A glutamate on a β-strand, met by two antibody loops at once, marked the modelled binding site on a GIY-YIG domain-containing protein from Elizabethkingia. The binder was an antibody Fv, numbered here sequentially along each chain.

Target sequence: MKLVSGIYIFYCSVTKDVFIDASVIVRQKIKHHIRMLKAGAHSNKELQDLYNTYGAATIHFEIVDRSEEQFHAEKLKEIQEELKAKKL

Starting Fv: VH: QVQLQQSGPRLVRPSQTLSLTCAISGDSKGSLSVAWSWIRQSPSRGLEWLGRTYYKSSWQNDYAVSVKSRITVNPDTSRNQFTLQLNSVTPEDTALYYCARSYILLLTLPEFPFHYWGQGTLVTVSS VL: QSALTQPASVSGSPGQSITISCTGTSSNIGGNDYVNWYQQHPDKAPKVLLYENKPATSGVSSRFSGSKSGNTASLTISGLQAEDQADYHCSSYASGNTVVFGGGTKLTVL

Modelled complex:
């Protein structure tokens, strides 16, 4: 079974802050981030603070690009600039 | 990377339908959270956003109030294109038409700018 | 009539700073933190200039900056250069998930 590889984001609907990363295992990474946010233990302090301040219902995620690992660096830079996203 | 190439007739008679196509290239087949818009420009009105299409569980549309009753924007995924149809045109629809792409996030307001534009198609509506 | 109001024209000399205004209502500019700005040279498509009051891409000079107060946004170009001669358009998200543009401003560099 093939894994989902690409670029994904987390964002706050209240502040419109966007956080971005790339992975060859996007679905597993998204699940991990959600678990860490729920536990109050996410390594991105800014995202954890938004989650705590505005509530879980305001934090969303999307897969914004599907691409093989060799394109991740190029695509991440391009999309991060277009969205004015912060590193997750 | 992404390039938008427009095509369609340049002369349309009043009361007929204006139809334009925008072909998409340079996309590595990955872009998911994007909206495809049509924007026109005339000397008297400047730039005017007409509408967009985007995929969110199914294809969705948002249209400007001024043209909502006459406009349809359709994706053509098999040809990697999207189209504009504007019904019942009048000479006031004479303009330079652009297609454009922006990001649209599923649950937030679409405040992202149009980073990619087609080359423009001047359409004259005249008898 | 454009939904957003811009001056029809502005002019400046090389090296000067100029400001272009864009005024809307609470249903567009007033309801957003920022407006978007586009530069358009003759016979060319518009090119995104500012997003979130700053250059939208690395290819846009830091001489371009924006600000917003209430229902009015401003584009400032410092150190004016001949190649800045172009049309400038503002845009904003508006109610009903729509987008509106200003009427455009022609900048002449004297």
């Amino acid at each position: 079974m093939k894994l989902v590889s690409g670029i994904y984001i987390f964002y706050c609907s209240v502040t419109k802050d966007v956080f971005i990363d790339a992975s060859v295992i996007v679905r597993q990474k998204i699940k991990h981030h959600i678990r860490m946010l729920k536990a109050g233990a996410h390594s991105n302090k800014e995202l954890q603070d938004l989650y705590n301040t505005y509530g879980a219902a305001t934090i969303h995620f999307e897969i914004v690009d599907r691409s093989e690992e060799q394109f991740h660096a190029e695509k991440l830079k391009e999309i991060q600039e277009e969205l004015k996203a912060k590193k997750l | 990377q992404v390039q938008l190439q427009q095509s369609g007739p340049r002369l349309v008679r009043p009361s007929q339908t204006l139809s334009l196509t925008c072909a998409i290239s340079g996309d590595s087949k990955g872009s998911l959270s994007v909206a495809w818009s049509w924007i026109r420009q005339s000397p008297s009105r400047g730039l005017e956003w007409l509408g967009r299409t985007y995929y969110k569980s199914s294809w969705q549309n948002d249209y400007a109030v001024s043209v909502k009753s006459r406009i349809t924007v359709n994706p053509d995924t098999s040809r990697n294109q999207f189209t504009l149809q504007l019904n019942s045109v009048t000479p006031e629809d004479t303009a330079l038409y652009y297609c454009a792409r922006s990001y649209i996030l599923l649950l937030t307001l679409p405040e992202f700018p149009f980073h990619y534009w087609g080359q423009g198609t001047l359409v004259t509506v005249s008898s | 009539q454009s939904a957003l109001t811009q001056p029809a024209s502005v002019s400046g000399s090389p090296g000067q700073s100029i400001t272009i205004s864009c005024t809307g209502t609470s249903s567009n500019i007033g309801g957003n933190d920022y407006v978007n700005w586009y530069q358009q040279h003759p016979d060319k498509a518009p090119k995104v200039l500012l997003y979130e009051n700053k250059p939208a891409t690395s290819g846009v000079s830091s001489r371009f900056s924006g600000s917003k107060s209430g229902n009015t946004a401003s584009l400032t170009i410092s150190g004016l250069q001949a190649e800045d001669q172009a049309d400038y358009h503002c845009s904003s998200y508006a109610s009903g998930n729509t987008v509106v543009f200003g009427g455009g401003t022609k900048l002449t560099v004297l």

Every structure and every effect on binding described here was predicted by computation, and none was measured.

That glutamate, target Glu62, formed hydrogen bonds with heavy-chain Ser33 in CDR-H1 and the backbone of heavy-chain Leu106 in CDR-H3. CDR-H1 also paired with the backbone of target Val64 and Arg66. CDR-H3 stretched from target Tyr11 and His60 to a helix bearing Glu82 and Leu83, while the light chain met target Glu81 and Lys84.

The first round changed heavy-chain Leu32 to Ile and heavy-chain Leu105 to Glu. The former had rested against target Ile63, Val64 and Arg66, the latter against target Ile9, Tyr11 and Glu62. The result was a large predicted loss. The variant could not be placed reliably on the target. A carboxylate among nonpolar groups and beside another glutamate was a plausible cause, although the branching of isoleucine may also have mattered.

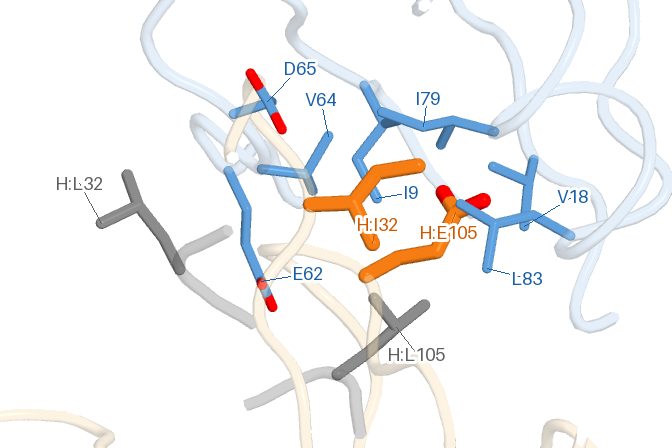
Heavy-chain Leu32 to Ile and Leu105 to Glu, laid onto the earlier pose, with old side chains gray, new ones orange and target residues, including Ile9, Glu62 and Val64, blue. Each close-up shows one of several predicted models, with close polar atoms joined by dashes; the text goes by what most predictions agree on, which may be fewer bonds.

Round two combined heavy-chain Gly30 to Tyr, heavy-chain Ser31 to Asn and light-chain Tyr51 to Asn. The glycine had paired with the backbone of target Arg66, the serine had grazed Val64 and Asp65, and the tyrosine had leaned on Lys84. Predicted binding was essentially unchanged. Heavy-chain Tyr30 lacked the backbone bond and Asn31 stayed peripheral, but light-chain Asn51 still met target Lys84 and light-chain Tyr34 reached target Lys16, perhaps in compensation. The starting design remained the running best.

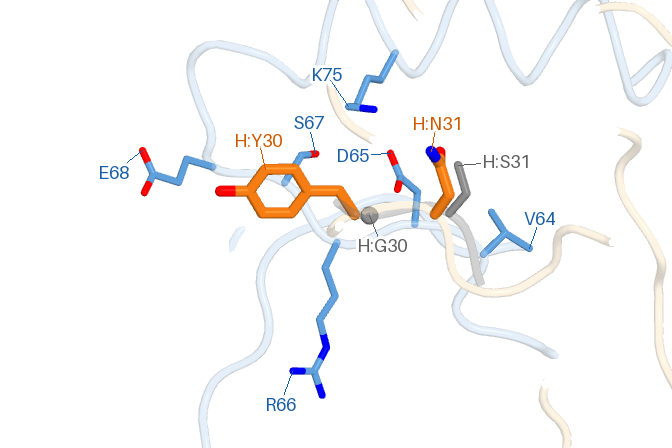
Heavy-chain Gly30 to Tyr and Ser31 to Asn, near target Val64, Asp65, Arg66 and Lys75.

In round three, heavy-chain Pro110 went to Arg, light-chain Asn32 to Gln and light-chain Glu52 to Tyr. Only the glutamate had touched the target, lightly, at Lys84. The modelled interface improved greatly, and this variant became the running best. Heavy-chain Arg110 donated a hydrogen bond to the backbone of target Lys16, while neither new light-chain residue made lasting contact. Nearby, heavy-chain Leu107 gained a backbone bond to target Glu62, and heavy-chain Leu105 left target Ile9. The long reach of arginine seemed the likeliest explanation, though this round alone could not establish it.

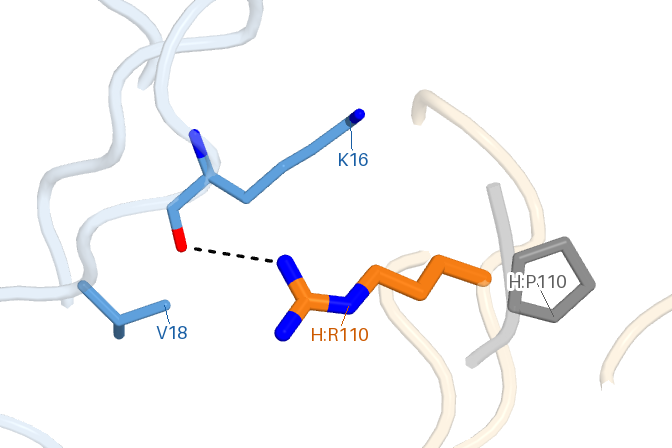
Heavy-chain Pro110 to Arg, with target Lys16 and Val18.

Round four changed heavy-chain Lys29 to Arg and returned light-chain Tyr52 to Glu. The lysine had brushed target Arg66 and Lys75, and the tyrosine had no regular partner. A predicted gain followed, and both substitutions were carried forward. The arginine made a backbone hydrogen bond with target Lys75, the glutamate settled against target Lys84, and light-chain Ser58 added a bond to target Glu81. An acid should suit a neighbouring lysine, but either substitution could have been responsible.

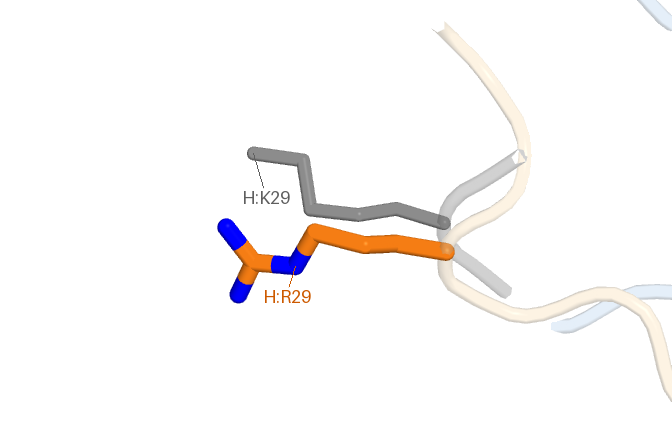
Heavy-chain Lys29 to Arg, with no target residue near enough to be drawn.

Heavy-chain Ile104 to Arg and Phe112 to Val made up round five. The isoleucine had skimmed target Glu62, and the phenylalanine had lain against target Leu83. The modelled interaction became much weaker. Valine still reached Leu83, but the new arginine found no partner, and heavy-chain Arg110 sat near the like charge of target Lys16. Added positive charge, loss of the ring, or both may have unsettled the loop.

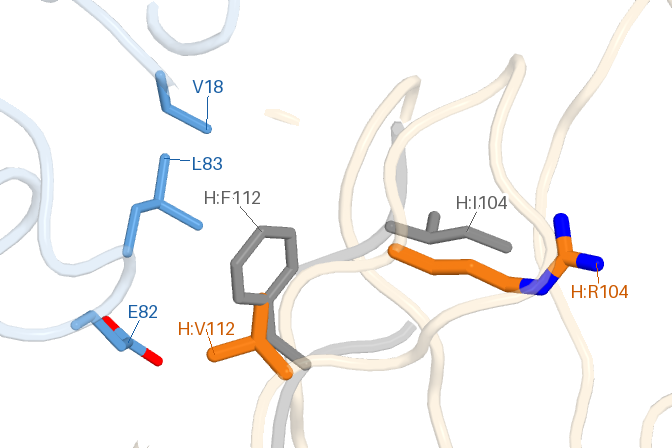
Heavy-chain Ile104 to Arg and Phe112 to Val, with target Val18, Glu82 and Leu83.

Round six changed only heavy-chain Ser33 to Trp. The serine had hydrogen-bonded to target Glu62 while touching Val64. The modelled interface deteriorated sharply. No dependable arrangement of the complex emerged, probably because an indole could neither fit the space nor replace the hydroxyl's bond.

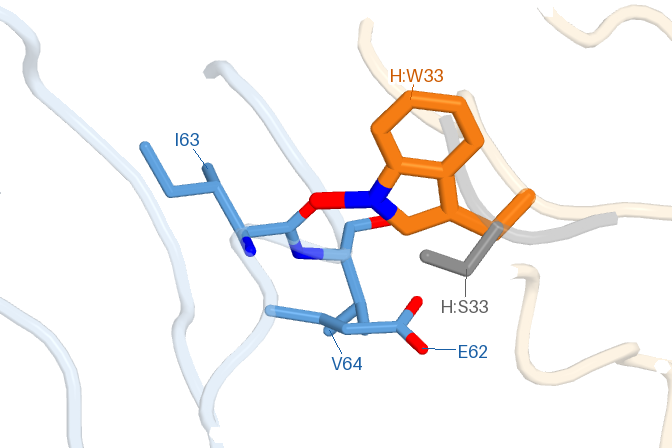
Heavy-chain Ser33 to Trp, beside target Glu62, Ile63 and Val64.

Round seven brought heavy-chain Leu107 to Phe, heavy-chain Phe112 to Tyr and light-chain Lys54 to Thr. The leucine had contacted target His60 and Glu62, the phenylalanine Leu83, and the lysine nothing consistently. The prediction hardly moved, and the running best stood. Heavy-chain Phe107 added packing and a backbone bond with target Tyr11, the tyrosine kept hold of Leu83, and the threonine bonded to Lys84. These additions may have been offset by loss of the salt bridge between heavy-chain Arg101 and target Glu82.

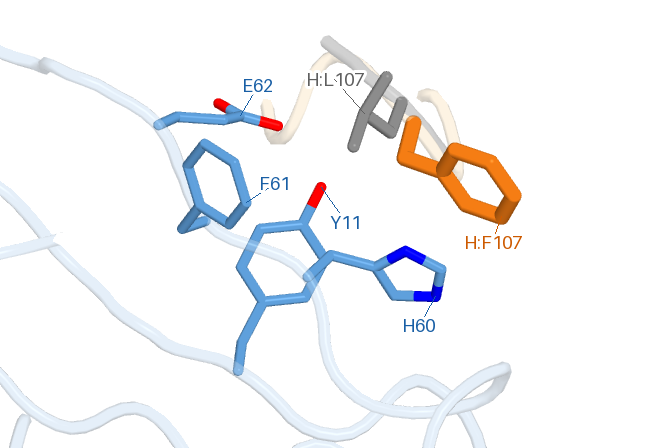
Heavy-chain Leu107 to Phe, among target Tyr11, His60 and Glu62.

In round eight, heavy-chain Thr108, in glancing contact with target Tyr11 and Ser13, was changed to Met. This gave a predicted loss. Methionine pressed more closely on both residues, and heavy-chain Leu105 regained target Ile9, so the contacts did not explain the result.

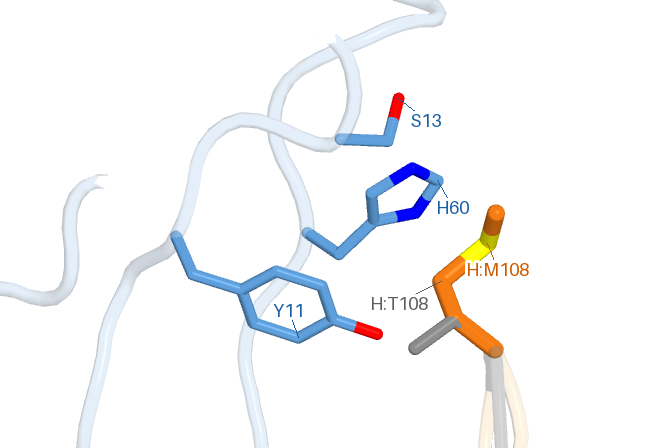
Heavy-chain Thr108 to Met, with target Tyr11, Ser13 and His60.

Round nine joined heavy-chain Thr108 to Met with heavy-chain Phe112 to Thr and His115 to Arg. The latter two positions had rested on the target helix, at Leu83 and Glu82 respectively. The predicted loss was large. Methionine lay against target Tyr11 and Lys16, while the other new side chains only grazed the helix. Since the outcome was worse than with methionine alone, a looser hold on the helix probably added to the cost.

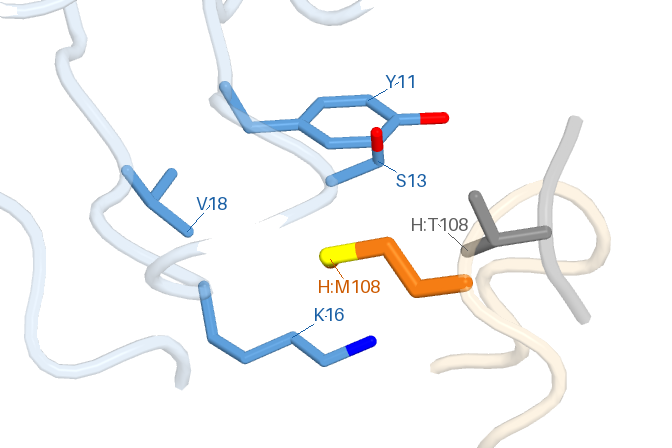
Heavy-chain Thr108 to Met, with target Tyr11, Ser13, Lys16 and Val18.

Round ten changed heavy-chain Leu32 to Trp, where leucine had lain along the target strand from Ile63 to Arg66. The modelled interaction got far weaker. Tryptophan preserved the backbone bond to target Val64 but packed only against Asp65, suggesting that it was too bulky for the nonpolar surface leucine had covered.

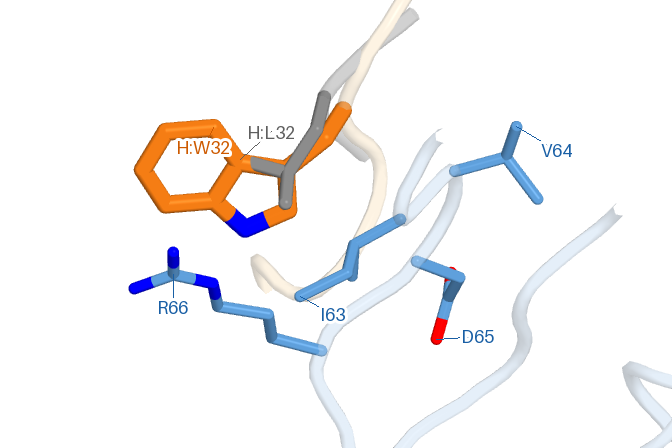
Heavy-chain Leu32 to Trp, along target Ile63 to Arg66.

Round eleven changed heavy-chain Leu107 to Met. The leucine had leaned on target His60 and made a backbone bond to Glu62. The modelled interaction got stronger, giving a new running best. Methionine touched both target Tyr11 and His60, and the backbone bond shifted to Tyr11. Its flexible, unbranched chain probably helped it lie against both rings.

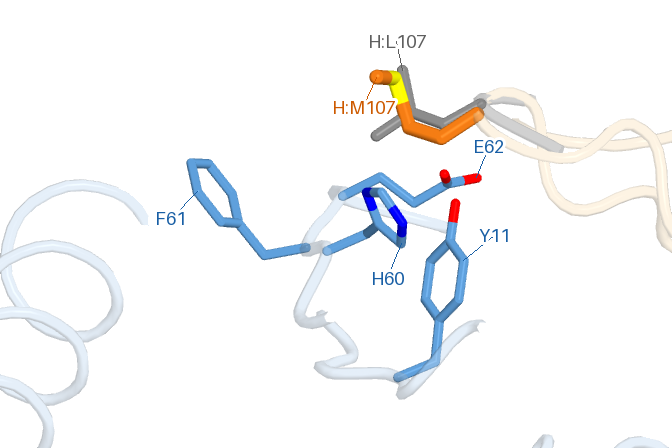
Heavy-chain Leu107 to Met, among target Tyr11, His60 and Glu62.

Heavy-chain Leu32 to Tyr followed in round twelve, with the leucine now covering target Ile63, Val64 and Arg66. The modelled interface deteriorated. Tyrosine retained the backbone bond and the contacts with Val64 and Arg66 but missed Ile63, so a flat ring apparently matched this surface less well.

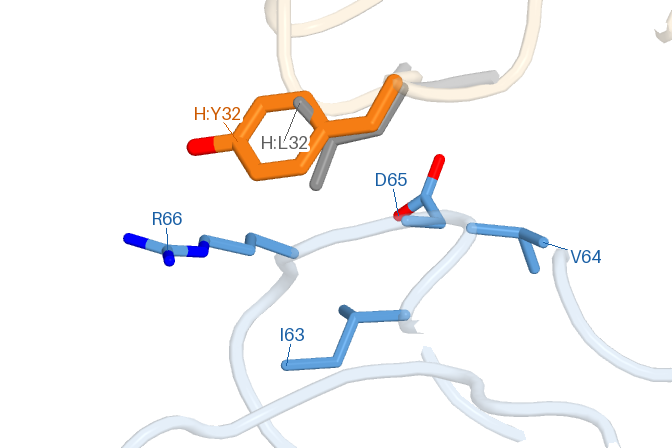
Heavy-chain Leu32 to Tyr, along target Ile63 to Arg66.

Round thirteen changed heavy-chain Arg110 to Thr. The arginine had lain against target Lys16 and bonded to its backbone. A predicted loss resulted. Threonine made no lasting contact, presumably being too short to span the gap. This single substitution supported a contribution from the arginine in round three.

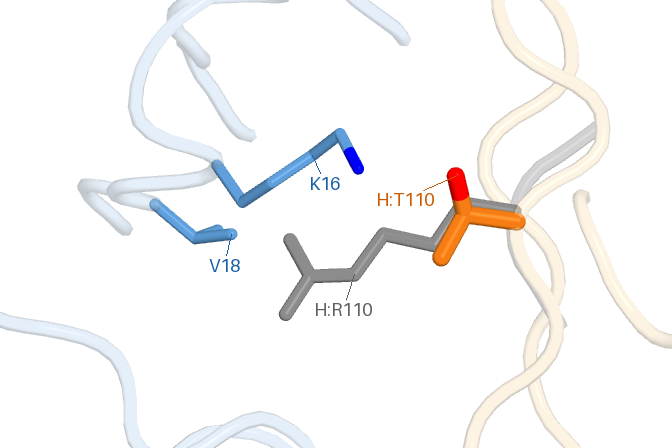
Heavy-chain Arg110 to Thr, with target Lys16 and Val18.

Round fourteen paired heavy-chain Ser31 to Tyr with heavy-chain Phe112 to Asn. The serine had brushed target Val64 and Asp65, and the phenylalanine had covered Leu83. The modelled interaction weakened greatly. Tyrosine found no partner, asparagine scarcely reached Leu83, and CDR-H1 lost its backbone pairing with target Val64 and Arg66. Both strand and helix contacts suffered, so either substitution may have contributed.

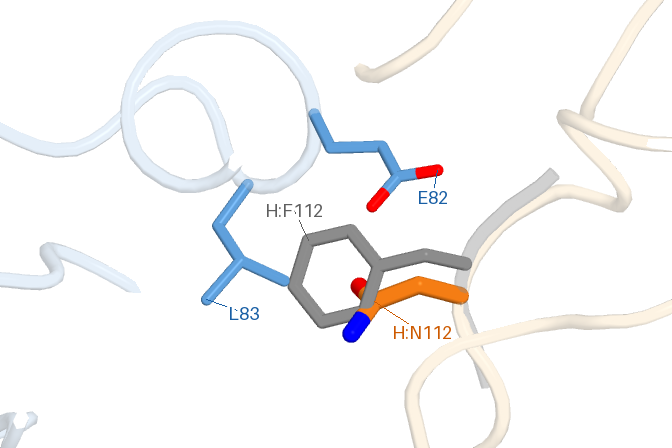
Heavy-chain Phe112 to Asn, beside target Glu82 and Leu83.

Round fifteen returned light-chain Gln32, which had no regular target contact, to Asn. The modelled interface was about as good as before, and the running best kept its glutamine. Asparagine was equally unengaged, implying that this position had added little in round three.

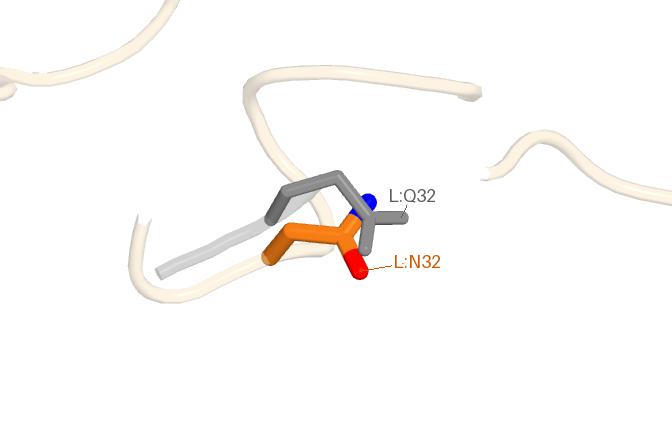
Light-chain Gln32 to Asn, with no target residue near enough to be drawn.

Round sixteen combined heavy-chain Leu106 to Ile, heavy-chain Thr108 to Ser and light-chain Thr57 to His. The leucine had rested on target Glu62, the heavy-chain threonine had skimmed target Tyr11, Ser13 and His60, and the light-chain threonine had met target Glu81. Together they produced a predicted loss. Histidine kept the Glu81 contact and serine grazed only Tyr11. Isoleucine held the backbone bond to Glu62 without the packing, and heavy-chain Met107 no longer lay against target Tyr11. Thinner packing along CDR-H3 was a likely cause.

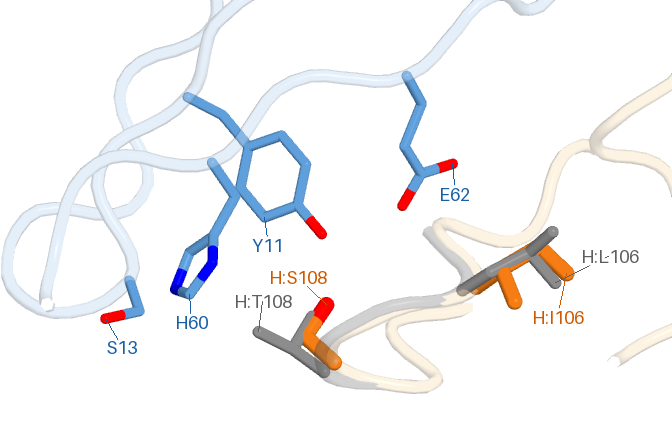
Heavy-chain Leu106 to Ile and Thr108 to Ser, with target Tyr11, Ser13, His60 and Glu62.

Round seventeen changed heavy-chain Ser28 to Lys and heavy-chain Leu32 to Phe. The serine by then had no steady partner, while the leucine covered target Ile63, Val64 and Arg66. The modelled interaction got weaker. Lysine stayed unengaged, and phenylalanine kept the backbone bond but lost Ile63. The resemblance to tyrosine pointed to the ring, although an effect of the lysine could not be excluded.

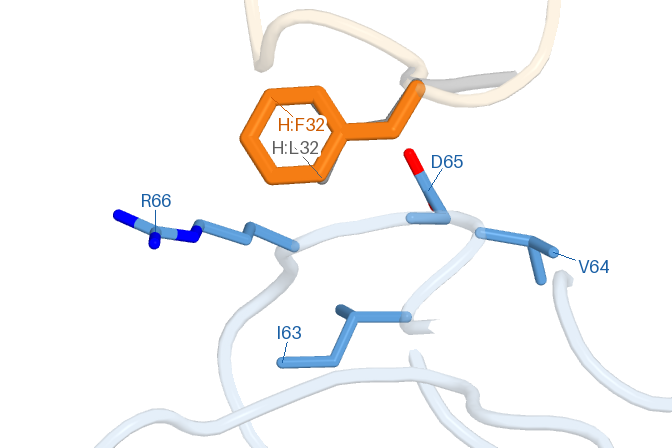
Heavy-chain Leu32 to Phe, along target Ile63 to Arg66.

The best design overall was that of round eleven, a large predicted gain over the start. It carried heavy-chain Lys29 to Arg, Leu107 to Met and Pro110 to Arg, together with light-chain Asn32 to Gln.

Final Fv: VH: QVQLQQSGPRLVRPSQTLSLTCAISGDSRGSLSVAWSWIRQSPSRGLEWLGRTYYKSSWQNDYAVSVKSRITVNPDTSRNQFTLQLNSVTPEDTALYYCARSYILLMTLREFPFHYWGQGTLVTVSS VL: QSALTQPASVSGSPGQSITISCTGTSSNIGGQDYVNWYQQHPDKAPKVLLYENKPATSGVSSRFSGSKSGNTASLTISGLQAEDQADYHCSSYASGNTVVFGGGTKLTVL

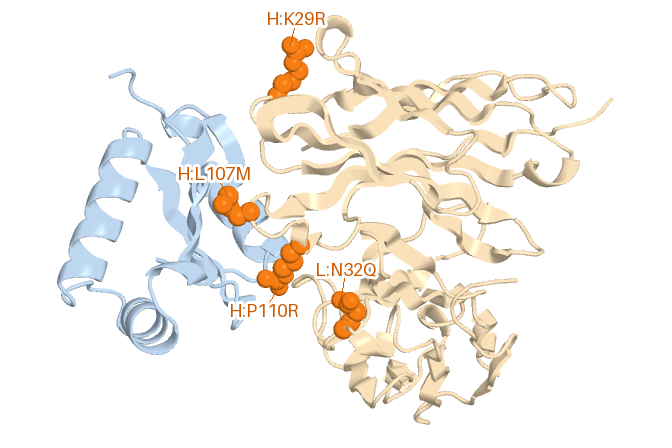
The whole final complex, with the target pale blue, the binder pale orange and side chains that differ from the start as orange spheres.

The predictions favored a binder that held the target's strands and helix together. Along target Glu62 to Arg66, this meant backbone pairing from CDR-H1, leucine at heavy-chain position 32 and a small hydrogen-bonding residue at 33. In CDR-H3 they favored flexible methionine at 107 against target Tyr11 and His60, and arginine at 110 reaching the backbone of target Lys16, with the leucines at 105 and 106 retained. An aromatic ring at heavy-chain 112 appeared to suit target Leu83, since every variant without one suffered a large predicted loss, though always alongside other substitutions. Heavy-chain Arg101, Tyr103, His115 and Tyr116 completed the helix contacts, and the light chain bonded to target Glu81 and Lys84, but none of these was tested alone.

The predictions disfavored aromatic bulk at heavy-chain 32 and 33, methionine at 108 and a short side chain at 110. Less certainly, they also disfavored charge at heavy-chain 104 or 105. A larger side chain or an added contact was not enough in itself to strengthen the modelled interaction.